Student: Which surface does this minibinder cover? The target is an NF045616 family extracytoplasmic (lipo)protein from Acinetobacter gerneri.

Target sequence: MNKILLILCLFFLNCSAYAWPNKELFTVVKGENVCVYTQDKNTSPEDKRIYLYMGEIHPNQAYKTSYSKLYTDKTPPIEKKDCIKINQSNFKYNIPYEITLDMERVYSTRICVNKNANAIYLTQVTDGFNC

Starting binder: ELSREEKAYYRFRKLRRAAMEAKEKLEAEGLKISNADLDDYVEEQLDKYSDDELVEIFKKGKYEEFFKKGKEYLKKKLQ

Structure prediction before any mutation:
């Protein structure tokens, strides 16, 4: 994983070490879930498959998948109302994750999940690895 | 002709897809496949094939070969 990401990073001026030239994946909190959607109208999954995966990102460490799910016959998560839920239990708090959704195009985002008194909330990862 | 960036994108995307398909099929057969096993398969295939080789395989729609190899690899890891 690191060798390929490093090669790709060299081509993209290192600003996208774990972010491909992918489209943005949007997130929203729904209860105890991080929910993802694309906002990319008129797209549909190839062969009715949606590939969802995510993993922790750390400096100088190989990407490690912490969650993956293959969906068949699922409504494409284009709008917020159709978003795909990932339960908070799949995340460690204050740890940066990259979430990738691959259907017709590839969408990704880098976020951290945290919790205050009664609710989870999301922050965008800055400088590659900072919550 | 694909750019270098498009080749790398295509390579990673297709290998990840093949690995996830293999994992789903093996889990349907009753095997437990960890995410670490999935990552190891993807990394090994990326080391084994050049970008040009992978692009040619995927352009020709030969995903079945990668799925079969992934399935065999993942089965072996569980023994």
């Amino acid at each position: 994983m690191n060798k390929i990401l490093l090669i790709l990073c060299l081509f993209f001026l290192n600003c996208s070490a774990y972010a491909w030239p992918n489209k943005e994946l949007f997130t929203v909190v729904k209860g105890e879930n991080v929910c993802v959607y694309t906002q990319d109208k008129n797209t549909s999954p190839e062969d009715k498959r949606i590939y969802l995966y995510m993993g922790e990102i750390h400096p100088n460490q190989a990407y490690k998948t912490s969650y993956s799910k293959l969906y068949t016959d699922k409504t494409p998560p284009i709008e917020k109302k159709d978003c795909i839920k990932i339960n908070q239990s799949n995340f460690k708090y204050n740890i940066p994750y990259e979430i990738t959704l691959d259907m017709e195009r590839v969408y990704s985002t880098r976020i951290c999940v945290n919790k205050n008194a009664n609710a989870i909330y999301l922050t965008q990862v800055t400088d590659g690895f900072n919550c | 002709e694909l750019s270098r960036e498009e080749k790398a994108y295509y390579r990673f995307r297709k290998l990840r897809r093949a690995a996830m398909e293999a994992k789903e099929k093996l889990e349907a057969e009753g095997l437990k496949i960890s995410n670490a096993d999935l990552d190891d398969y993807v990394e090994e295939q990326l080391d084994k094939y050049s970008d040009d080789e992978l692009v040619e395989i995927f352009k020709k729609g030969k995903y079945e070969e990668f799925f079969k190899k992934g399935k065999e690899y993942l089965k072996k890891k569980l023994q």

Tutor: Its first two helices lie across target strands carrying Y51, Y53, S68, L70, D102 and V106, and reach loops bearing E46, R49 and T65. All structures and binding effects here are predictions, not measurements. Each trial changes the binder and is compared with the reference, the best design so far.

Student: What happens with R17V and M20Y in the first helix?

Tutor: The pair ranks far lower. In the reference, R17 forms salt bridges with target E46 and D102, while M20 lies against target Y51, S68, K69 and L70. The variant has no reliable pose. Valine cannot make those bridges and tyrosine may fit poorly, but either could be responsible.

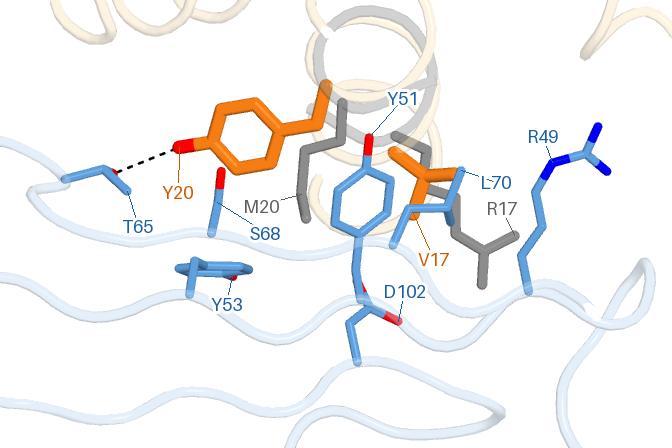
R17V and M20Y near target Y51, L70 and D102, with old side chains gray, new ones orange and target residues blue. Each close-up shows one of several predicted models, with close polar atoms joined by dashes; the text counts only contacts that most of the models share.

Student: And E5D with R13Q?

Tutor: They are predicted to destabilize the complex greatly, leaving its geometry uncertain. E5 only grazes the target, but R13 pairs with target D102 and hydrogen-bonds to the backbone of M103 and E104. Neutral glutamine cannot keep the salt bridge, a plausible cost.

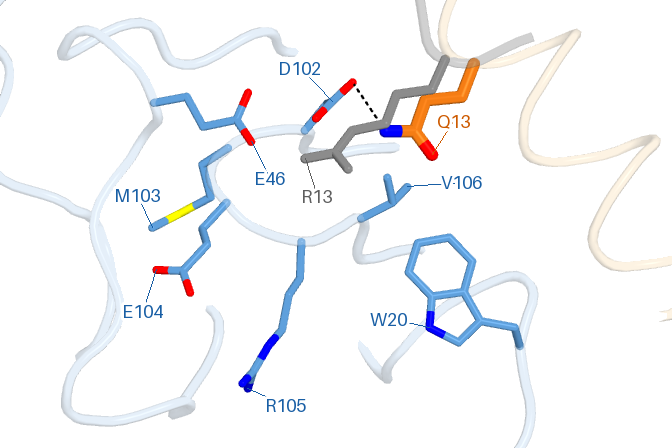
R13Q beside target D102, M103 and E104.

Student: What about K23E and V42A?

Tutor: This trial ranks much lower, with no dependable placement. K23 just brushes target S68, and V42, in the second helix, makes no lasting target contact. The contacts do not explain the loss.

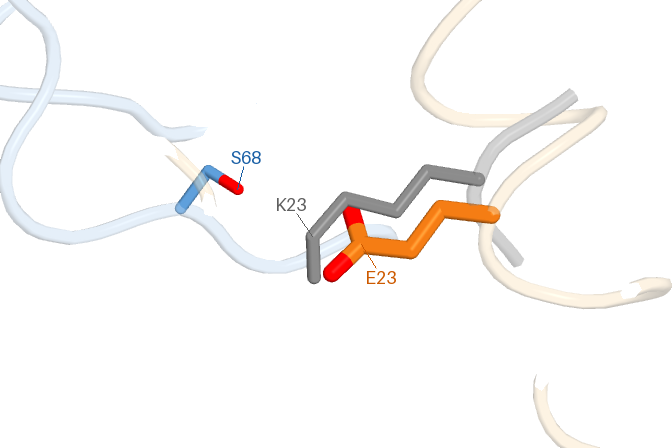
K23E near target S68.

Student: How do E5D and F12I fare?

Tutor: They rank about level, and the reference stays. E5 loses its faint touch on target F11 and W20, and binder F12 its touch on target Y53. The pose shifts, and R16 gains packing against target Y63. Those faint contacts seem dispensable.

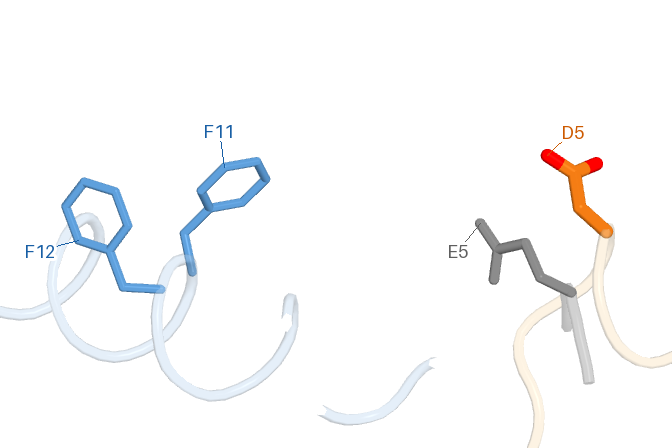
E5D near target F11 and F12.

Student: Suppose we take R17D and E21L.

Tutor: The prediction is a large destabilization, without a trustworthy pose. Aspartate puts negative charge where R17 meets two target acids. Leucine cannot reproduce E21's salt bridge to target R49 or its hydrogen bond to Y51. Both could hurt.

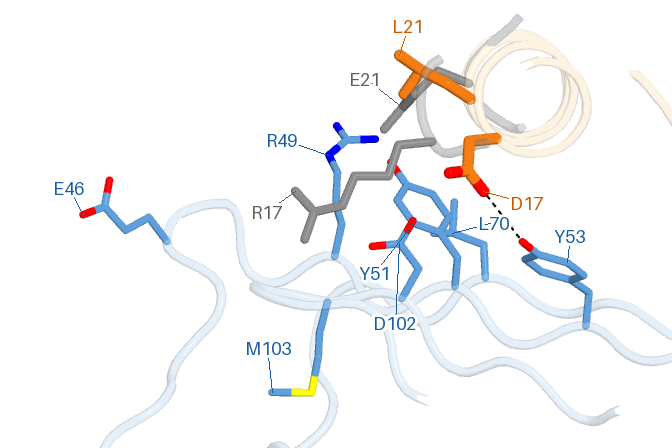
R17D and E21L among target E46, R49, Y51 and D102.

Student: What do R13H and N35L do?

Tutor: They rank far below the reference, and the binder's position is unresolved. Histidine is shorter than R13 and mostly neutral, so it may miss target D102. In the second helix, N35 hydrogen-bonds to target S68 and the S66 backbone, which leucine's side chain cannot do.

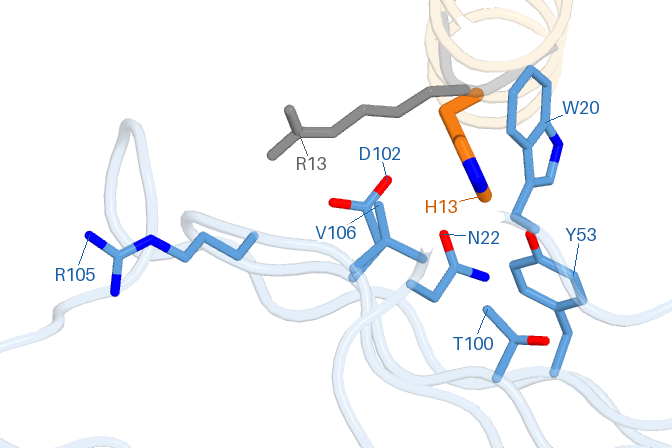
R13H, overlaid on the reference pose, near target D102 and V106.

Student: And E5D with E24R?

Tutor: Together they are predicted to destabilize the complex sharply. E24 rests on target L70, and arginine's placement is uncertain. Since E5D is tolerated alongside F12I, suspicion falls on the charge reversal at 24, though that packing contact doesn't explain it.

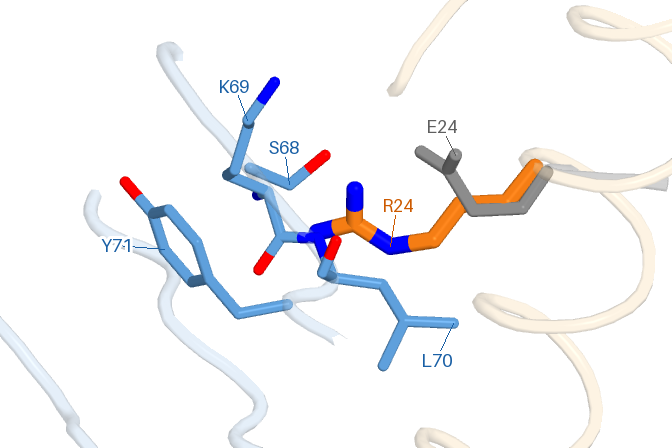
E24R, overlaid on the reference pose, near target K69 and L70.

Student: How about A8V and R17H?

Tutor: The ranking is essentially unchanged, so neither is kept. Position 8 stays clear of the target. H17 gives up both salt bridges and R17's hydrogen bond to the target M103 backbone, but still packs against Y51 and hydrogen-bonds to D102. Meanwhile, binder Y9 gains a hydrogen bond to target N22, and R13 loses one to the E104 backbone. Packing plus hydrogen bonding may suffice at 17, without a full positive charge.

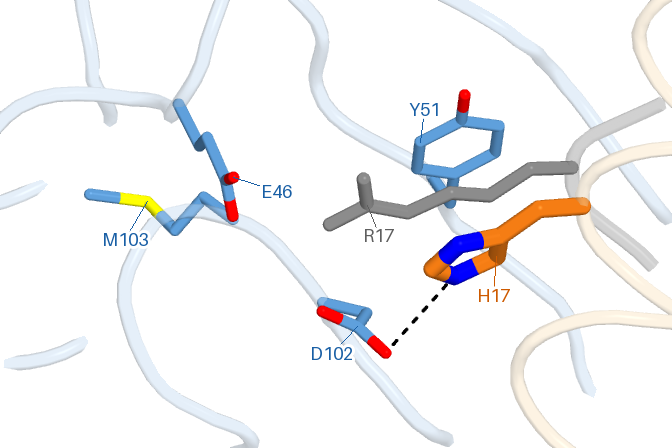
R17H beside target E46, Y51 and D102.

Student: What comes of E5A and R13E?

Tutor: A steep drop in rank, with no credible pose. Alanine trims a peripheral side chain, while glutamate replaces the partner of target D102 with a like charge. Repulsion is a reasonable guess, though the changes are not separated.

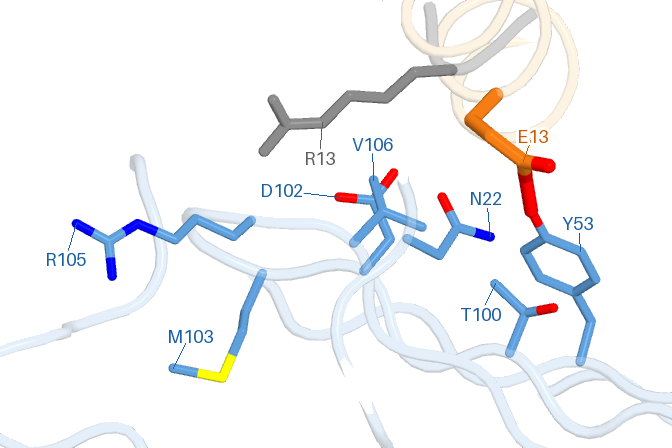
R13E near target D102, M103 and V106.

Student: And Y9K with K14R?

Tutor: They are predicted to destabilize the complex severely, and no arrangement is convincing. Y9 packs against target V106, while K14 has no persistent target contact. A charged lysine may suit that nonpolar neighbor poorly, but the cause remains open.

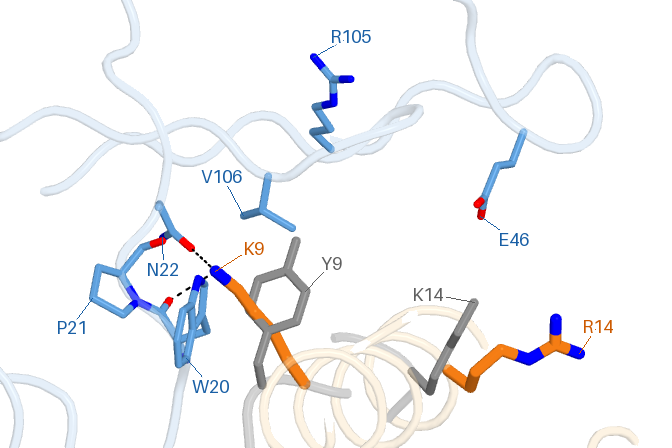
Y9K and K14R with target W20, E46 and V106.

Student: What about S3T and Y63F in the binder?

Tutor: This pair ranks higher and becomes the reference. Position 3, in a loop, and position 63, in the fourth helix, make no steady target contact before or after. The pose shifts, and Y9 gains a hydrogen bond to target N22. Any benefit is presumably indirect, and that bond alone may not explain it, since it also appears with A8V and R17H.

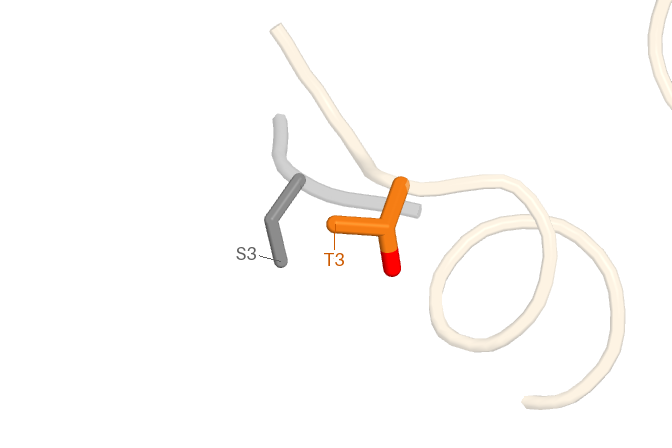
S3T, with no target residue close enough to draw.

Student: From there, how do E5L and E21N fare?

Tutor: They rank much lower, with the pose in doubt. E5 merely skims target W20, but E21 packs against target R49, Y51 and L70, pairing with the arginine and hydrogen-bonding to the tyrosine. Asparagine is shorter and uncharged, so it probably cannot maintain that network.

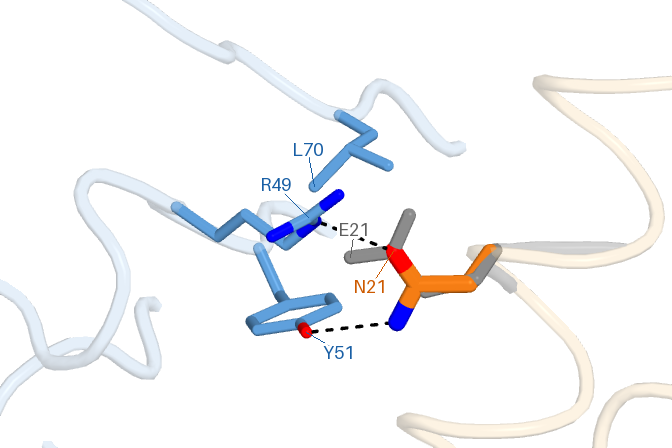
E21N beside target R49, Y51 and L70.

Student: And E21A with L46K?

Tutor: Strong destabilization is predicted, with no clear docking position. Alanine removes the carboxylate that engages target R49 and Y51. L46 has no steady target contact in this reference, although a lysine there could disturb the binder's own packing.

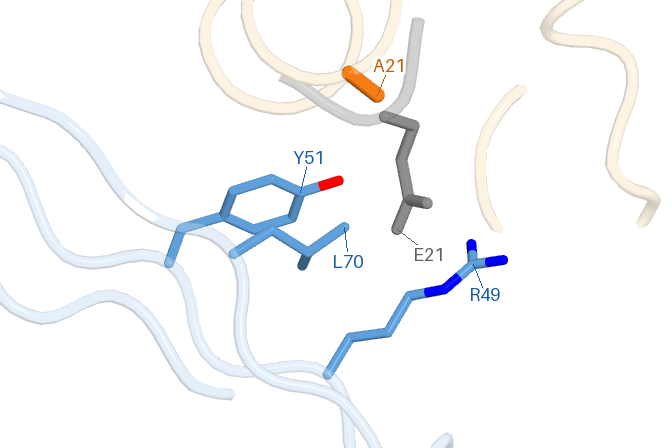
E21A near target R49, Y51 and L70.

Student: What happens with K14Q and L38M?

Tutor: They are predicted to stabilize the complex, and both carry forward. Position 14 remains out of contact. In the second helix, L38 only grazes target S68, whereas M38 packs against target T65, perhaps because methionine is longer and more flexible. R13 gains a hydrogen bond to the target M103 backbone, while R17 loses its salt bridge to target E46. Neither change can take sole credit.

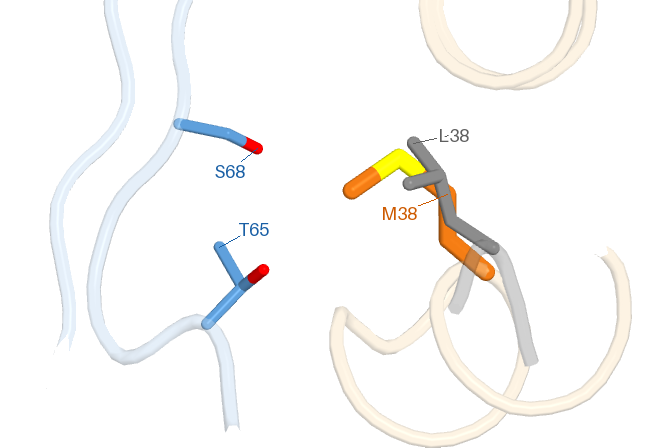
L38M beside target T65 and S68.

Student: How about A8R and Y9A?

Tutor: The design ranks higher and takes over as the reference. R8, like A8, has no stable target contact. Y9 packs against target W20, P21 and V106 and hydrogen-bonds to N22, whereas A9 only brushes W20. R17 regains its salt bridge to target E46. A smaller residue at 9 might let the helix settle better, or R8 might help indirectly. Either way, the tyrosine is not essential here.

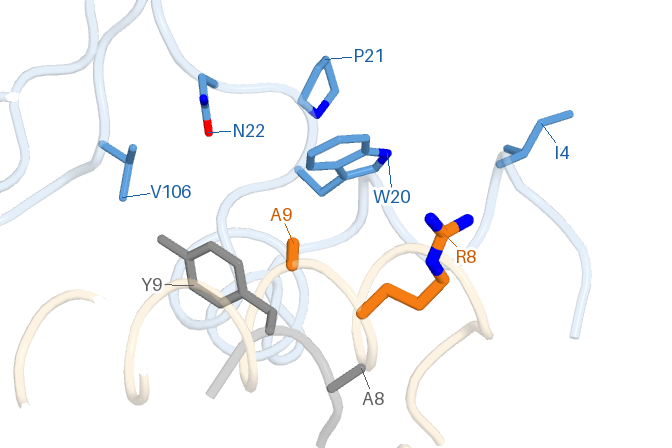
A8R and Y9A near target W20, P21, N22 and V106.

Student: What do E6M and R17E give?

Tutor: A far lower ranking and no reliable pose. E6 lies against target W20, and methionine's fit there is unknown. Glutamate at 17 would face target E46 and D102, and likely repel them, as neither arginine nor histidine would.

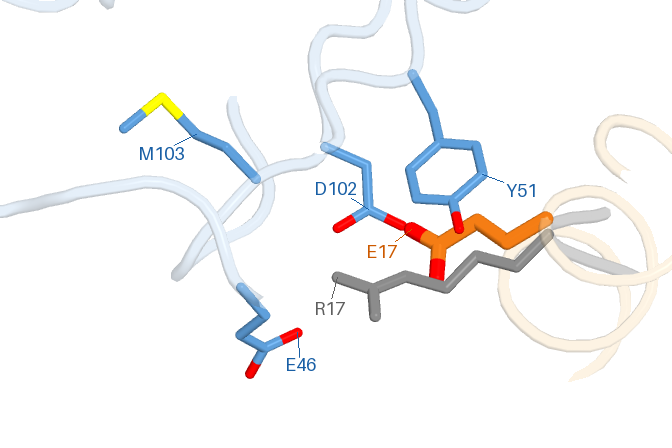
R17E, overlaid on the reference pose, near target E46 and D102.

Student: And E21S with D39E?

Tutor: The complex is predicted to be greatly destabilized, its structure uncertain. Serine cannot replace E21's salt bridge to target R49. D39, in the second helix, packs against target K64 and T65 and hydrogen-bonds to both the side chain and backbone of T65. Glutamate keeps the charge, but its extra carbon may spoil that geometry.

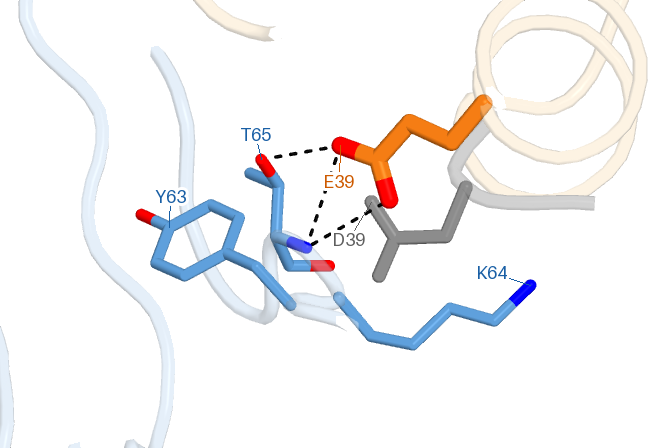
D39E beside target K64 and T65.

Student: What about R13V and E21A?

Tutor: They rank far lower, without a dependable placement. Two small nonpolar side chains replace the partners of target D102 and R49. Losing both salt bridges and their neighboring hydrogen bonds could well account for that.

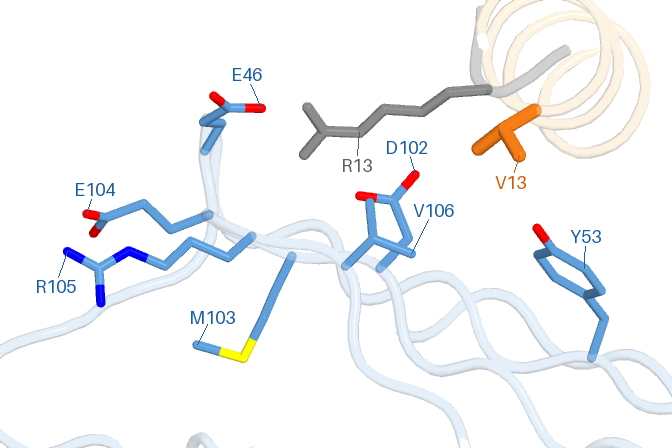
R13V, overlaid on the reference pose, near target D102, M103 and E104.

Student: And R16E with M20Q?

Tutor: A large destabilization is predicted, and the pose is again unclear. R16 lies against target Y53 and Y63 and hydrogen-bonds to T65, while M20 nestles among target Y51, Y53, K69 and L70. Glutamate probably suits aromatic faces less than arginine does, and glutamine brings polarity to a largely nonpolar patch.

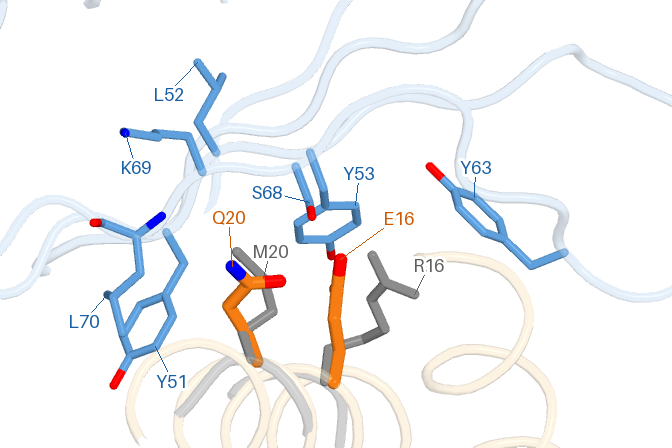
R16E and M20Q, overlaid on the reference pose, near target Y51, Y53, Y63 and L70.

Student: Which design is best overall?

Tutor: The one carrying S3T, A8R, Y9A, K14Q, L38M and Y63F. It ranks far higher than the start, with a confidently predicted interface.

Final binder: ELTREEKRAYRFRQLRRAAMEAKEKLEAEGLKISNADMDDYVEEQLDKYSDDELVEIFKKGKFEEFFKKGKEYLKKKLQ

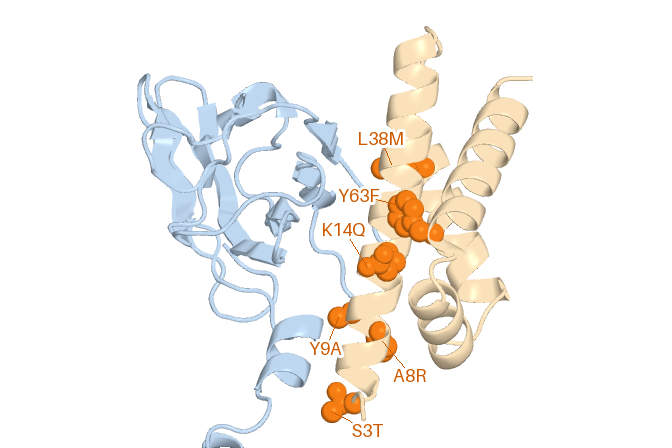
The final complex, with the target pale blue, the binder pale orange and side chains that differ from the start as orange spheres.

Student: So what does this target want from a binder?

Tutor: The predictions favor matching charges along the first helix: arginine at 13 for target D102 and the nearby backbone, arginine at 17 for target E46 and D102, with histidine tolerated, and glutamate at 21 for target R49 and Y51. The favored design also sets R16 against target Y53 and Y63, and flexible, nonpolar M20 against target Y51, Y53 and L70, with E24 alongside. From the second helix, short polar N35 and D39 hydrogen-bond to target S68 and T65, respectively, and M38 adds packing.

The predictions argue against acids at 13, 16 or 17 and against removing the acid at 21. Changes come in pairs, so these single-position preferences are inferences. The predicted gains come from changing the rim and positions away from the target while keeping the central side chains.